Sequence variants of a minibinder for a spore-associated protein

The target is a spore-associated protein from Nocardiopsaceae, and the sequence used here may be one domain of it.

Target sequence: MVTAGLVLSANTAAYGDEAQAVQVCNSESSGETNYEWLESLTIPDGLGTVHLLWDDTTGTNCAMTFGSVSGRTYMDVGLQHTGGDNAVWDHGDFTQYAGPVYLEANFVCVDYTGAVGDRSAIDENRRCGGNPGLE

Starting binder sequence: MTKEEALKKLKEIEEFLEKNKDKLPKAILYGTAMDMLEDLADNYGEDDPEVMKEYEKLEKKLDKLSKEIWEEYRKLQ

Predicted structure:
């Protein structure tokens, strides 16, 4: 199913980076959210970046992969609980990004990954804290 | 869609996975199957036990495929 470029609104100000990921993660969420950027992974050969975000209201991670490519290119993004079996993914031939994908991860570490073309980046066992009332 | 149509679509997804398991990259295979399941979920809203059983069977296959994709990406690092 192709959703026309309305989710890719031209009023995003960023170059397919942190700020655009924030806007997309919030705009495509089904409720009131305040996703904020946490960290990123660099996909080799300058092909793209995987972003991990967090919404404190819902205790949910959002992940996206942004390509730094010309034209439609295979991209994906994956997000799962560390040690779990509940991955969420988005895959396709895209011009800008894969995702967003969402996973509730309150007090649970996550693994995340993404690919552009035949290159990928992955990190695991991230962001294990989630209790907003504890330091 | 009807129960019979839902069961037919679930069988088609299973057959797609089996037919193409050695012909397509795992990520493409997974993504295509998930798109087909999303289309089914958008058009069938009942909790029929037979449909649920077949749906869960496919979910198990896709979970395995997801784990294989994660392993592939770990090795590429």
């Amino acid at each position: 199913m192709v959703t026309a470029g309305l989710v890719l609104s031209a009023n995003t100000a960023a170059y397919g980076d942190e700020a655009q990921a924030v806007q997309v993660c919030n705009s495509e969420s089904s409720g009131e959210t305040n996703y904020e950027w946490l960290e990123s992974l660099t996909i080799p050969d300058g092909l793209g970046t995987v972003h991990l975000l967090w919404d404190d209201t819902t205790g949910t991670n959002c992940a996206m992969t942004f390509g730094s490519v010309s034209g439609r290119t295979y991209m994906d993004v994956g997000l799962q609980h560390t040690g779990g079996d509940n991955a969420v993914w988005d895959h396709g031939d895209f011009t800008q990004y894969a995702g967003p994908v969402y996973l509730e991860a309150n007090f649970v570490c996550v693994d995340y990954t993404g690919a552009v073309g035949d290159r990928s980046a992955i990190d695991e066992n991230r962001r294990c804290g989630g209790n907003p009332g504890l330091e | 869609m009807t129960k019979e149509e839902a069961l037919k679509k679930l069988k088609e997804i299973e057959e797609f996975l089996e037919k193409n398991k050695d012909k397509l990259p795992k990520a493409i295979l997974y993504g295509t199957a998930m798109d087909m399941l999303e289309d089914l979920a958008d058009n069938y809203g009942e909790d029929d036990p037979e449909v649920m059983k077949e749906y869960e069977k496919l979910e198990k296959k896709l979970d395995k495929l997801s784990k294989e994709i994660w392993e592939e990406y770990r090795k590429l690092q």

Every structure and every binding outcome below is computed by a model, and none has been measured in the laboratory.

The first variant carries the edit W70F, made on the starting design, which serves as the reference until a variant is predicted to do better. W70 sits on the binder's third helix. It packs against the target's G78, L79, Q80, W89, D111, Y112, T113 and I122, and it also hydrogen-bonds to Q80. The variant is predicted to bind more strongly than the reference, and F70 is carried forward. The phenylalanine keeps its packing on L79, Q80, W89, D111, T113 and I122 but loses G78, Y112 and the hydrogen bond, while Q77 of the binder loses a hydrogen bond to the target's S120. The contacts therefore do not explain the gain. One possibility is that the smaller ring fits this surface with less crowding.

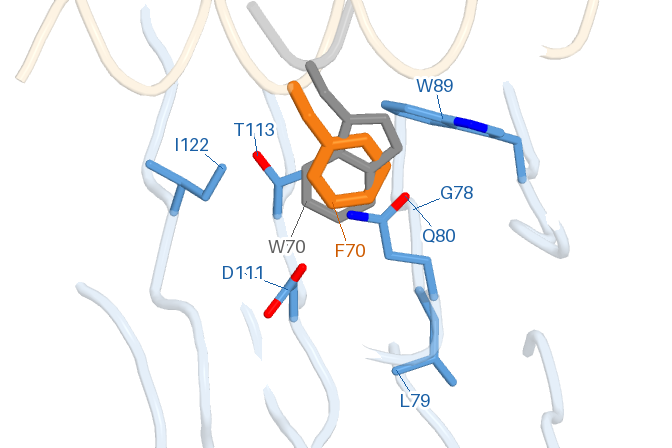
W70F, with the old side chain in gray, the new one in orange and the target's G78, L79, Q80, W89, D111, T113 and I122 in blue. In every panel, a dashed line is a polar contact in that particular model; the text counts only contacts that most of the models share.

The next edit is Q77V, in the loop after the third helix. In the reference, Q77 packs against the target's I122. Introducing valine is predicted to decrease the binder's affinity for the target, so the reference keeps Q77. V77 still packs against I122, much as glutamine did, and the listed contacts give no clear reason for the loss.

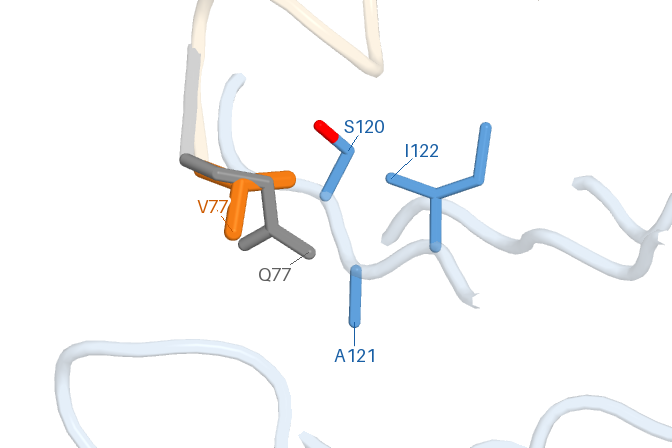
Q77V beside the target's S120, A121 and I122.

Two edits come together in the variant D35S, F70Y. D35, on the second helix, only grazes the target's H91. F70 packs against L79, Q80, W89, D111, T113 and I122. The predicted change in affinity is a large loss, and the reference stands. The model does not place either new side chain with confidence. Tyrosine differs from phenylalanine by a polar hydroxyl, which may be unwelcome on this largely nonpolar patch, but the pairing leaves open how much of the loss belongs to D35S.

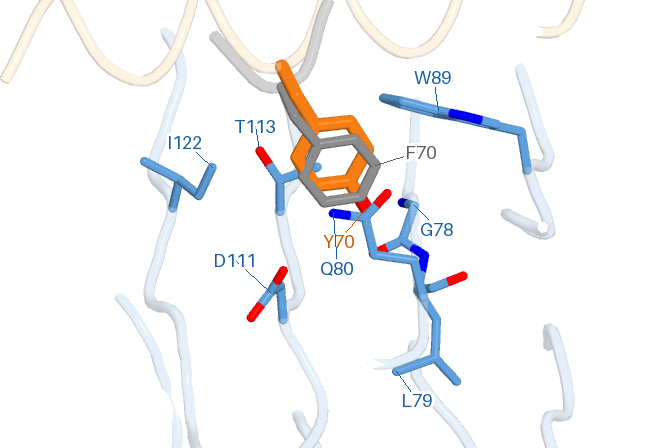
F70Y beside the target's G78, L79, Q80, W89, D111, T113 and I122.

The variant F70Y, Y73L changes two neighbors on the third helix. F70 has the packing just described. Y73 hydrogen-bonds to the target's D76 and packs against D76, W89, T113, A115 and S120. Applied to the reference, the pair is predicted to disfavor binding strongly, and neither edit is kept. Both new side chains lack a reliable modelled position. Leucine cannot form the hydrogen bond that tyrosine makes to D76, which may contribute, though the two edits cannot be separated here.

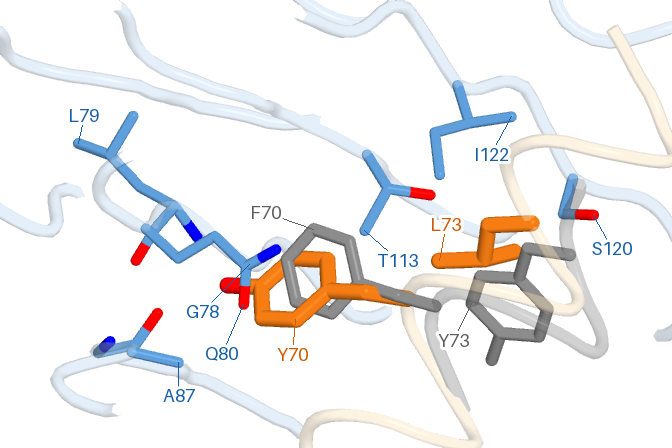
F70Y and Y73L, laid onto the earlier design's pose, with the target's G78, L79, Q80, A87, V88, T113, S120 and I122.

F70D is tested alone. It replaces the phenylalanine that packs against the target's L79, Q80, W89, D111, T113 and I122 with a short, negatively charged side chain. The variant is predicted to bind far more weakly than the reference, which keeps F70. The model finds no dependable placement for D70. The likely reason is that a charged group is a poor substitute for a nonpolar ring on this surface.

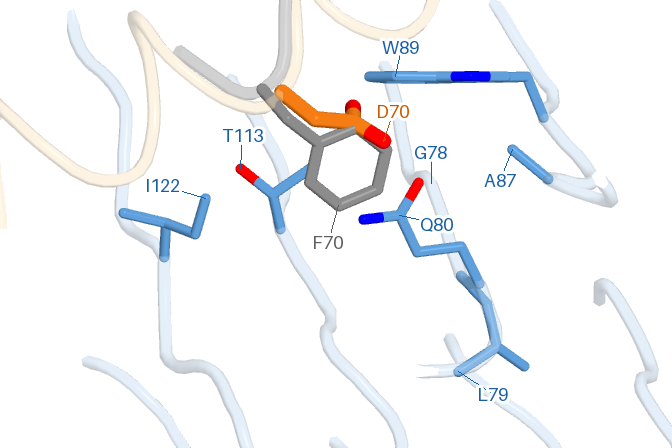
F70D, laid onto the earlier design's pose, with the target's G78, L79, Q80, A87, W89, T113 and I122.

The edit Y73F removes a single hydroxyl group from the binder. Y73 hydrogen-bonds to the target's D76 and packs against D76, W89, T113, A115 and S120. Introducing phenylalanine is predicted to decrease affinity by a large margin, so Y73 stays in the reference. F73 has no confidently modelled position. Phenylalanine keeps the aromatic ring but cannot hydrogen-bond to D76, which suggests that a polar partner for this aspartate matters here.

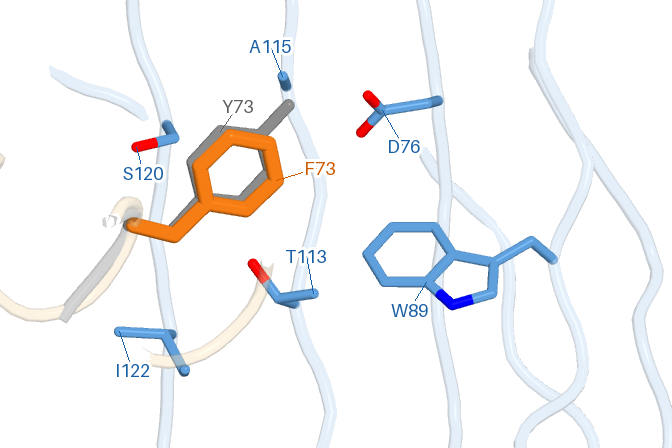
Y73F beside the target's D76, W89, T113, A115, S120 and I122.

The edit I28F lies on the second helix, where I28 packs against the target's Y74. The predicted change in affinity is a loss, and the reference keeps I28. The modelled F28 no longer packs against Y74 and makes only slight contact with H91. The larger, flat ring does not seem to replace the compact isoleucine against Y74.

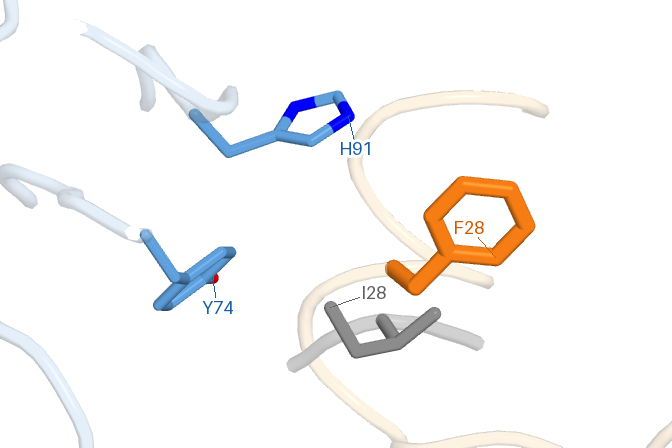
I28F beside the target's Y74 and H91.

The variant I28F, F70L puts that same phenylalanine at position 28 together with a leucine at position 70. I28 packs against the target's Y74, and F70 against L79, Q80, W89, D111, T113 and I122. Applied to the reference, the pair is predicted to disfavor binding strongly, and both original residues remain. Neither new side chain is placed with confidence. The loss is larger than the one predicted for I28F alone, so F70L probably adds to it, perhaps because leucine is nonpolar but lacks an aromatic ring.

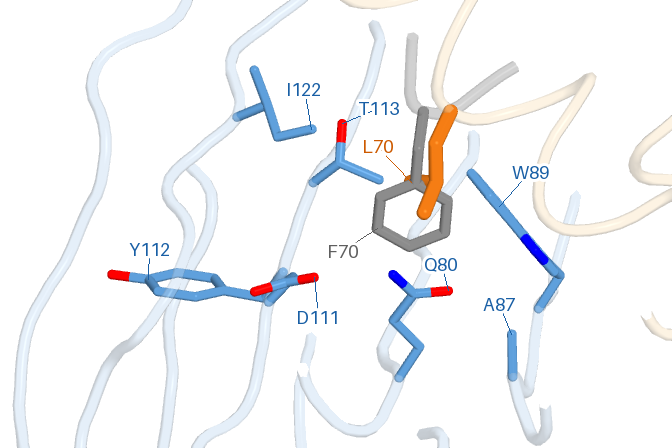
F70L beside the target's Q80, A87, W89, D111, Y112, T113 and I122.

F70E puts a longer acidic side chain in place of the phenylalanine that packs against the target's L79, Q80, W89, D111, T113 and I122. This variant is predicted to bind far more weakly than the reference, which is unchanged. E70 has no trustworthy modelled position. Glutamate has more reach than aspartate, yet the outcome is similar, which again points to the negative charge as the likely problem.

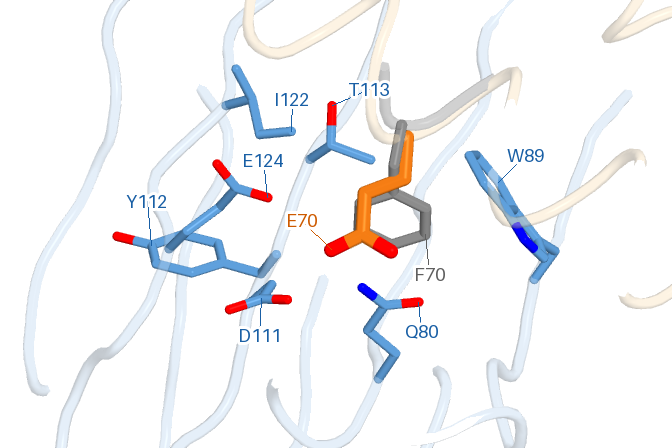
F70E, laid onto the earlier design's pose, with the target's Q80, W89, D111, Y112, T113, I122 and E124.

The edit G31A adds one methyl group on the second helix. The backbone of G31 hydrogen-bonds to the target's H91. Introducing alanine is predicted to leave affinity about the same, and the reference keeps G31. A31 packs against H91, and the backbone hydrogen bond is no longer seen. One modest contact seems to stand in for another.

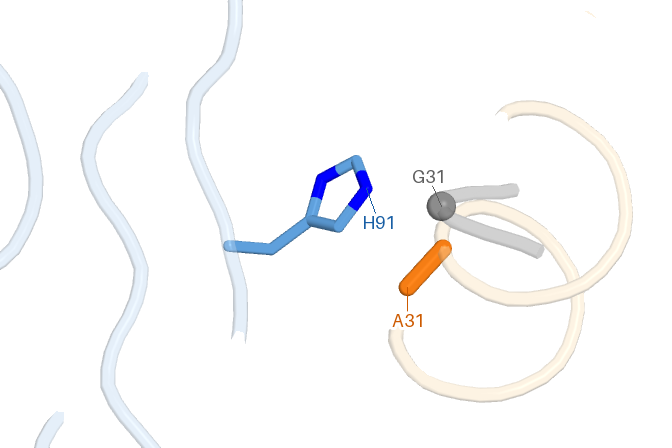
G31A beside the target's H91.

The variant I28T, R74L combines edits on two helices. I28, on the second, packs against the target's Y74. R74, on the third, forms a salt bridge with E124. The predicted change in affinity is a gain, so T28 and L74 both enter the reference. T28 has no steady contact with the target, while L74 packs against I122 and E124. An uncharged side chain at position 74 need not give up water to sit at the interface, which may outweigh the lost salt bridge. The pair alone does not show which edit is responsible.

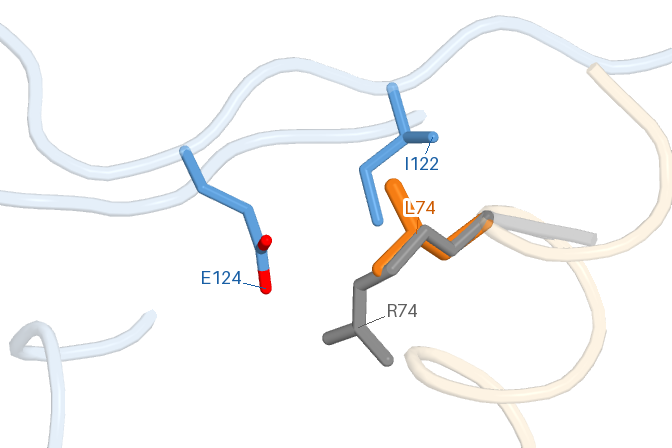
R74L beside the target's I122 and E124.

In the variant S66I, L74K, both edits are on the third helix. S66 hydrogen-bonds to the target's W89, and L74 packs against I122 and E124. Applied to the reference, the two edits together are predicted to disfavor binding strongly, so S66 and L74 stay. I66 packs against A87 and W89 but no longer hydrogen-bonds to W89. K74 keeps its packing and gains a salt bridge with E124. Elsewhere, the binder's E71 now lies near E124, which has the same charge, and Y73 loses its packing on I122. Losing the serine's hydrogen bond may matter, but neither edit can be blamed on its own.

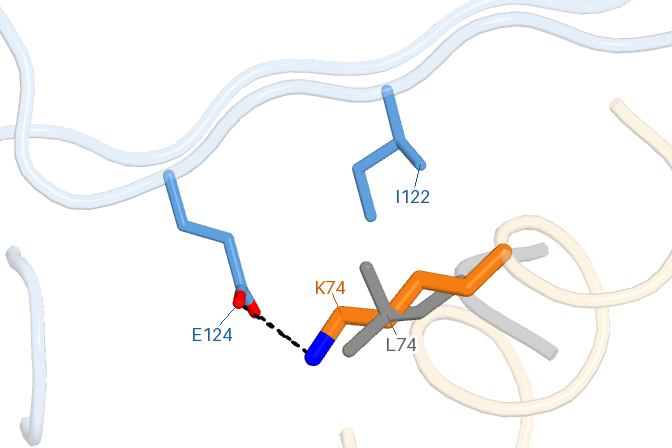
L74K beside the target's I122 and E124.

The edit Y30R replaces an aromatic residue on the second helix with a long, positively charged one. Y30 packs against the target's W89. The variant is predicted to bind far more weakly than the reference, which keeps Y30. The model does not settle on a position for R30. The likely reason is the loss of the tyrosine ring from the side of W89.

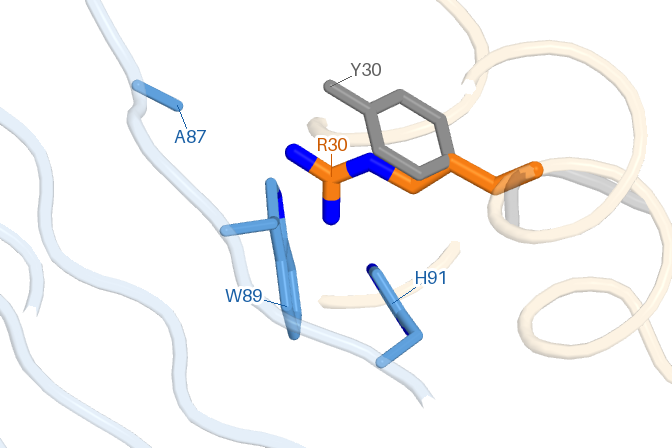
Y30R, laid onto the earlier design's pose, with the target's A87, W89 and H91.

The edit Y73R returns to the third helix. In the current reference, Y73 hydrogen-bonds to the target's D76 and packs against D76, W89, T113, A115, S120 and I122. Introducing arginine is predicted to increase affinity, and R73 is carried forward. It forms a salt bridge with D76, hydrogen-bonds to T113, and packs against W89, S120 and I122. Elsewhere, F70 gains packing on Y112, while K67 loses a hydrogen bond to the backbone of G84. The positive charge opposite D76 is the most likely source of the gain.

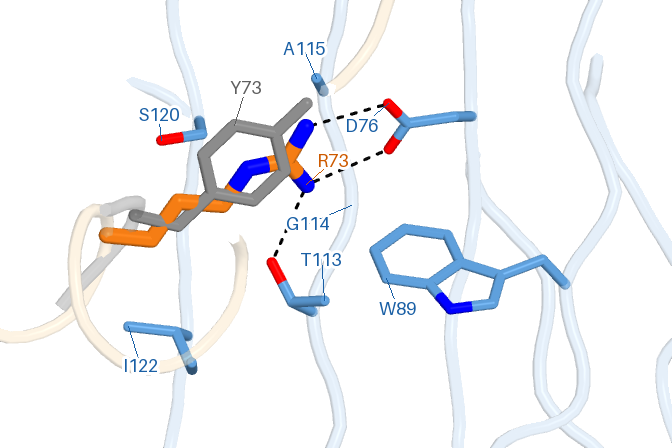
Y73R beside the target's D76, W89, T113, G114, A115, S120 and I122.

I69V is a small trim on the third helix, where I69 packs against the target's W89. The predicted affinity is at parity with the reference, which keeps I69. V69 still packs against W89, although F70 loses its contact with G78. Both side chains are branched and nonpolar, so this near-equivalence is not surprising.

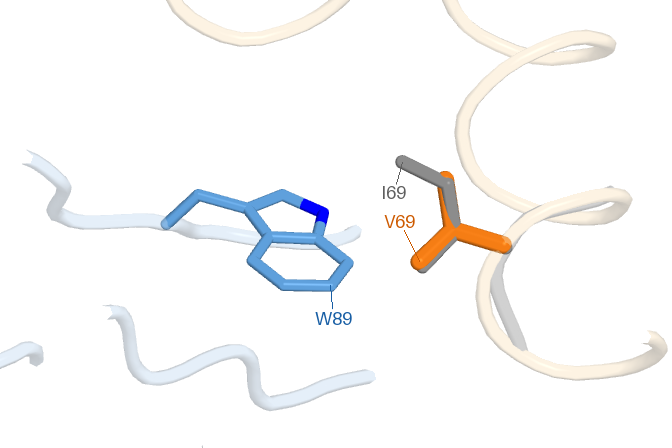
I69V beside the target's W89.

The edit L74V makes a similar trim one turn further along the same helix. L74 packs against the target's I122 and E124. Applied to the reference, the edit is predicted to be neutral for binding, and L74 is retained. V74 packs against the same two residues, so a somewhat smaller nonpolar side chain appears to serve equally well.

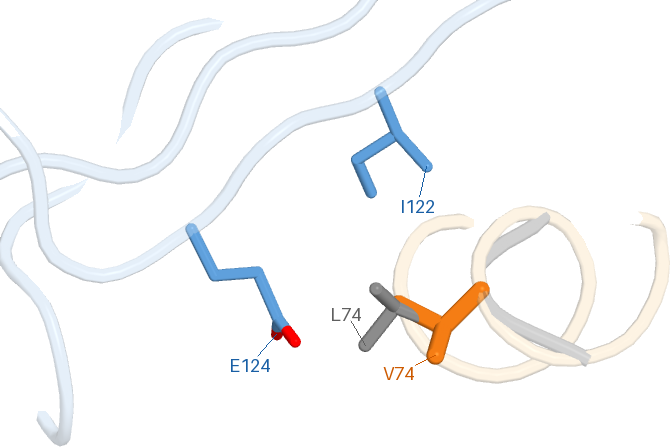
L74V beside the target's I122 and E124.

The edit Q77I falls in the loop after the third helix. In the current reference, the side chain of Q77 hydrogen-bonds to the backbone of the target's I122 and also packs against I122. The variant is predicted to bind about as strongly as the reference, which keeps Q77. I77 packs against I122 without the hydrogen bond, so that bond seems to be worth little in the prediction.

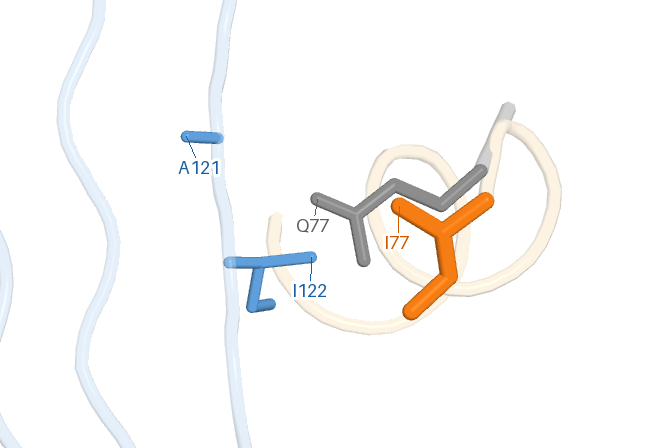
Q77I beside the target's A121 and I122.

The edit L74G removes the whole side chain that packs against the target's I122 and E124. Introducing glycine is predicted to leave affinity about the same, and L74 remains in the reference. G74 makes only marginal contact with I122, and Q77 loses its hydrogen bond to the backbone of I122. Since leucine, valine and glycine are all predicted to perform alike, packing by residue 74 seems to contribute little.

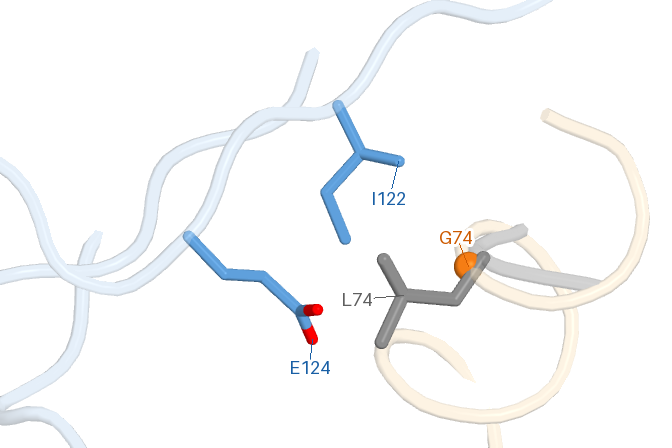
L74G beside the target's I122 and E124.

The edit T28I is on the second helix, where T28 has no steady contact with the target. The predicted change in affinity is a gain, and I28, the residue of the starting design, is back in the reference. It packs against the target's Y74 again, as a nonpolar side chain can do better than the smaller, more polar threonine. This also suggests that, in the variant that paired I28T with R74L, the benefit came from R74L. That remains an inference, because Y73R entered the reference in between.

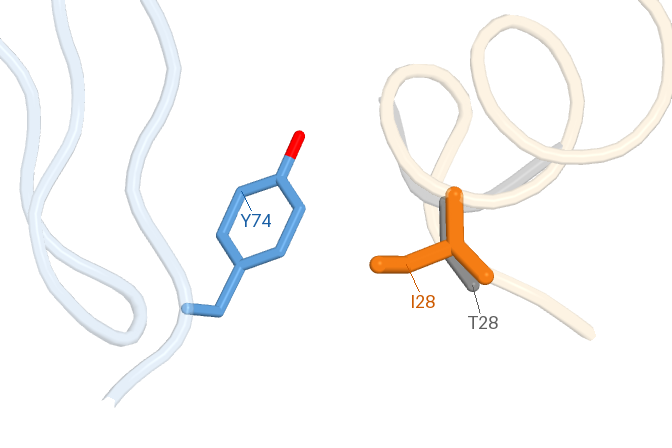
T28I beside the target's Y74.

The best design is this last reference. It differs from the starting design by W70F, Y73R and R74L, and it is predicted to bind far more strongly.

Final binder sequence: MTKEEALKKLKEIEEFLEKNKDKLPKAILYGTAMDMLEDLADNYGEDDPEVMKEYEKLEKKLDKLSKEIFEERLKLQ

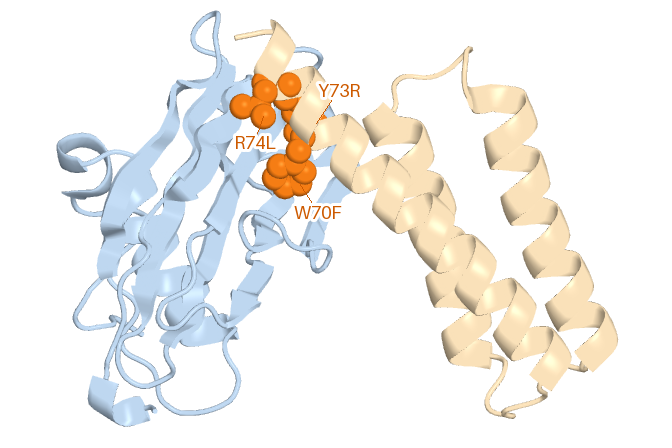
The whole final complex, with the target in pale blue, the binder in pale orange and the side chains that differ from the start as orange spheres.

What this target wants from a binder, as far as the predictions go, is first an aromatic, uncharged residue at position 70. There the final F70 packs against the target's G78, L79, Q80, W89, D111, Y112, T113 and I122. Phenylalanine is favored over tryptophan, and aspartate and glutamate are strongly disfavored. Tyrosine and leucine appear only in variants with a second edit, all with large predicted losses, so they look like poor choices without having been tested alone.

Position 73 needs a side chain that can engage the target's D76. Arginine, with its positive charge, is favored over tyrosine, and phenylalanine, which cannot make a polar contact there, is strongly disfavored. The leucine variant also does badly, but it carries a second edit.

On the second helix, position 28 favors isoleucine against the target's Y74, with phenylalanine and threonine both predicted to be weaker. Position 30 favors tyrosine beside W89, and arginine there is best avoided. Position 31 accepts glycine or alanine next to H91.

Other positions are more forgiving. Position 69 accepts isoleucine or valine against W89. Position 74 accepts leucine, valine or glycine near I122 and E124. Arginine and lysine look less suitable there even though each can pair with E124, but both comparisons involve a second edit, so this advice is tentative. At position 77, glutamine and isoleucine are predicted to be equivalent, while valine was weaker in an earlier reference, for reasons the contacts do not show.

Two positions remain unresolved. S66 hydrogen-bonds to W89 and D35 to H91 in the final model, and each was changed only alongside another edit. Keeping both is the cautious choice. Overall, the predictions favor an aromatic residue at the center of the interface, a positive charge facing D76, and nonpolar or aromatic packing against Y74 and W89. They disfavor negative charge at the center and the loss of a polar partner for D76.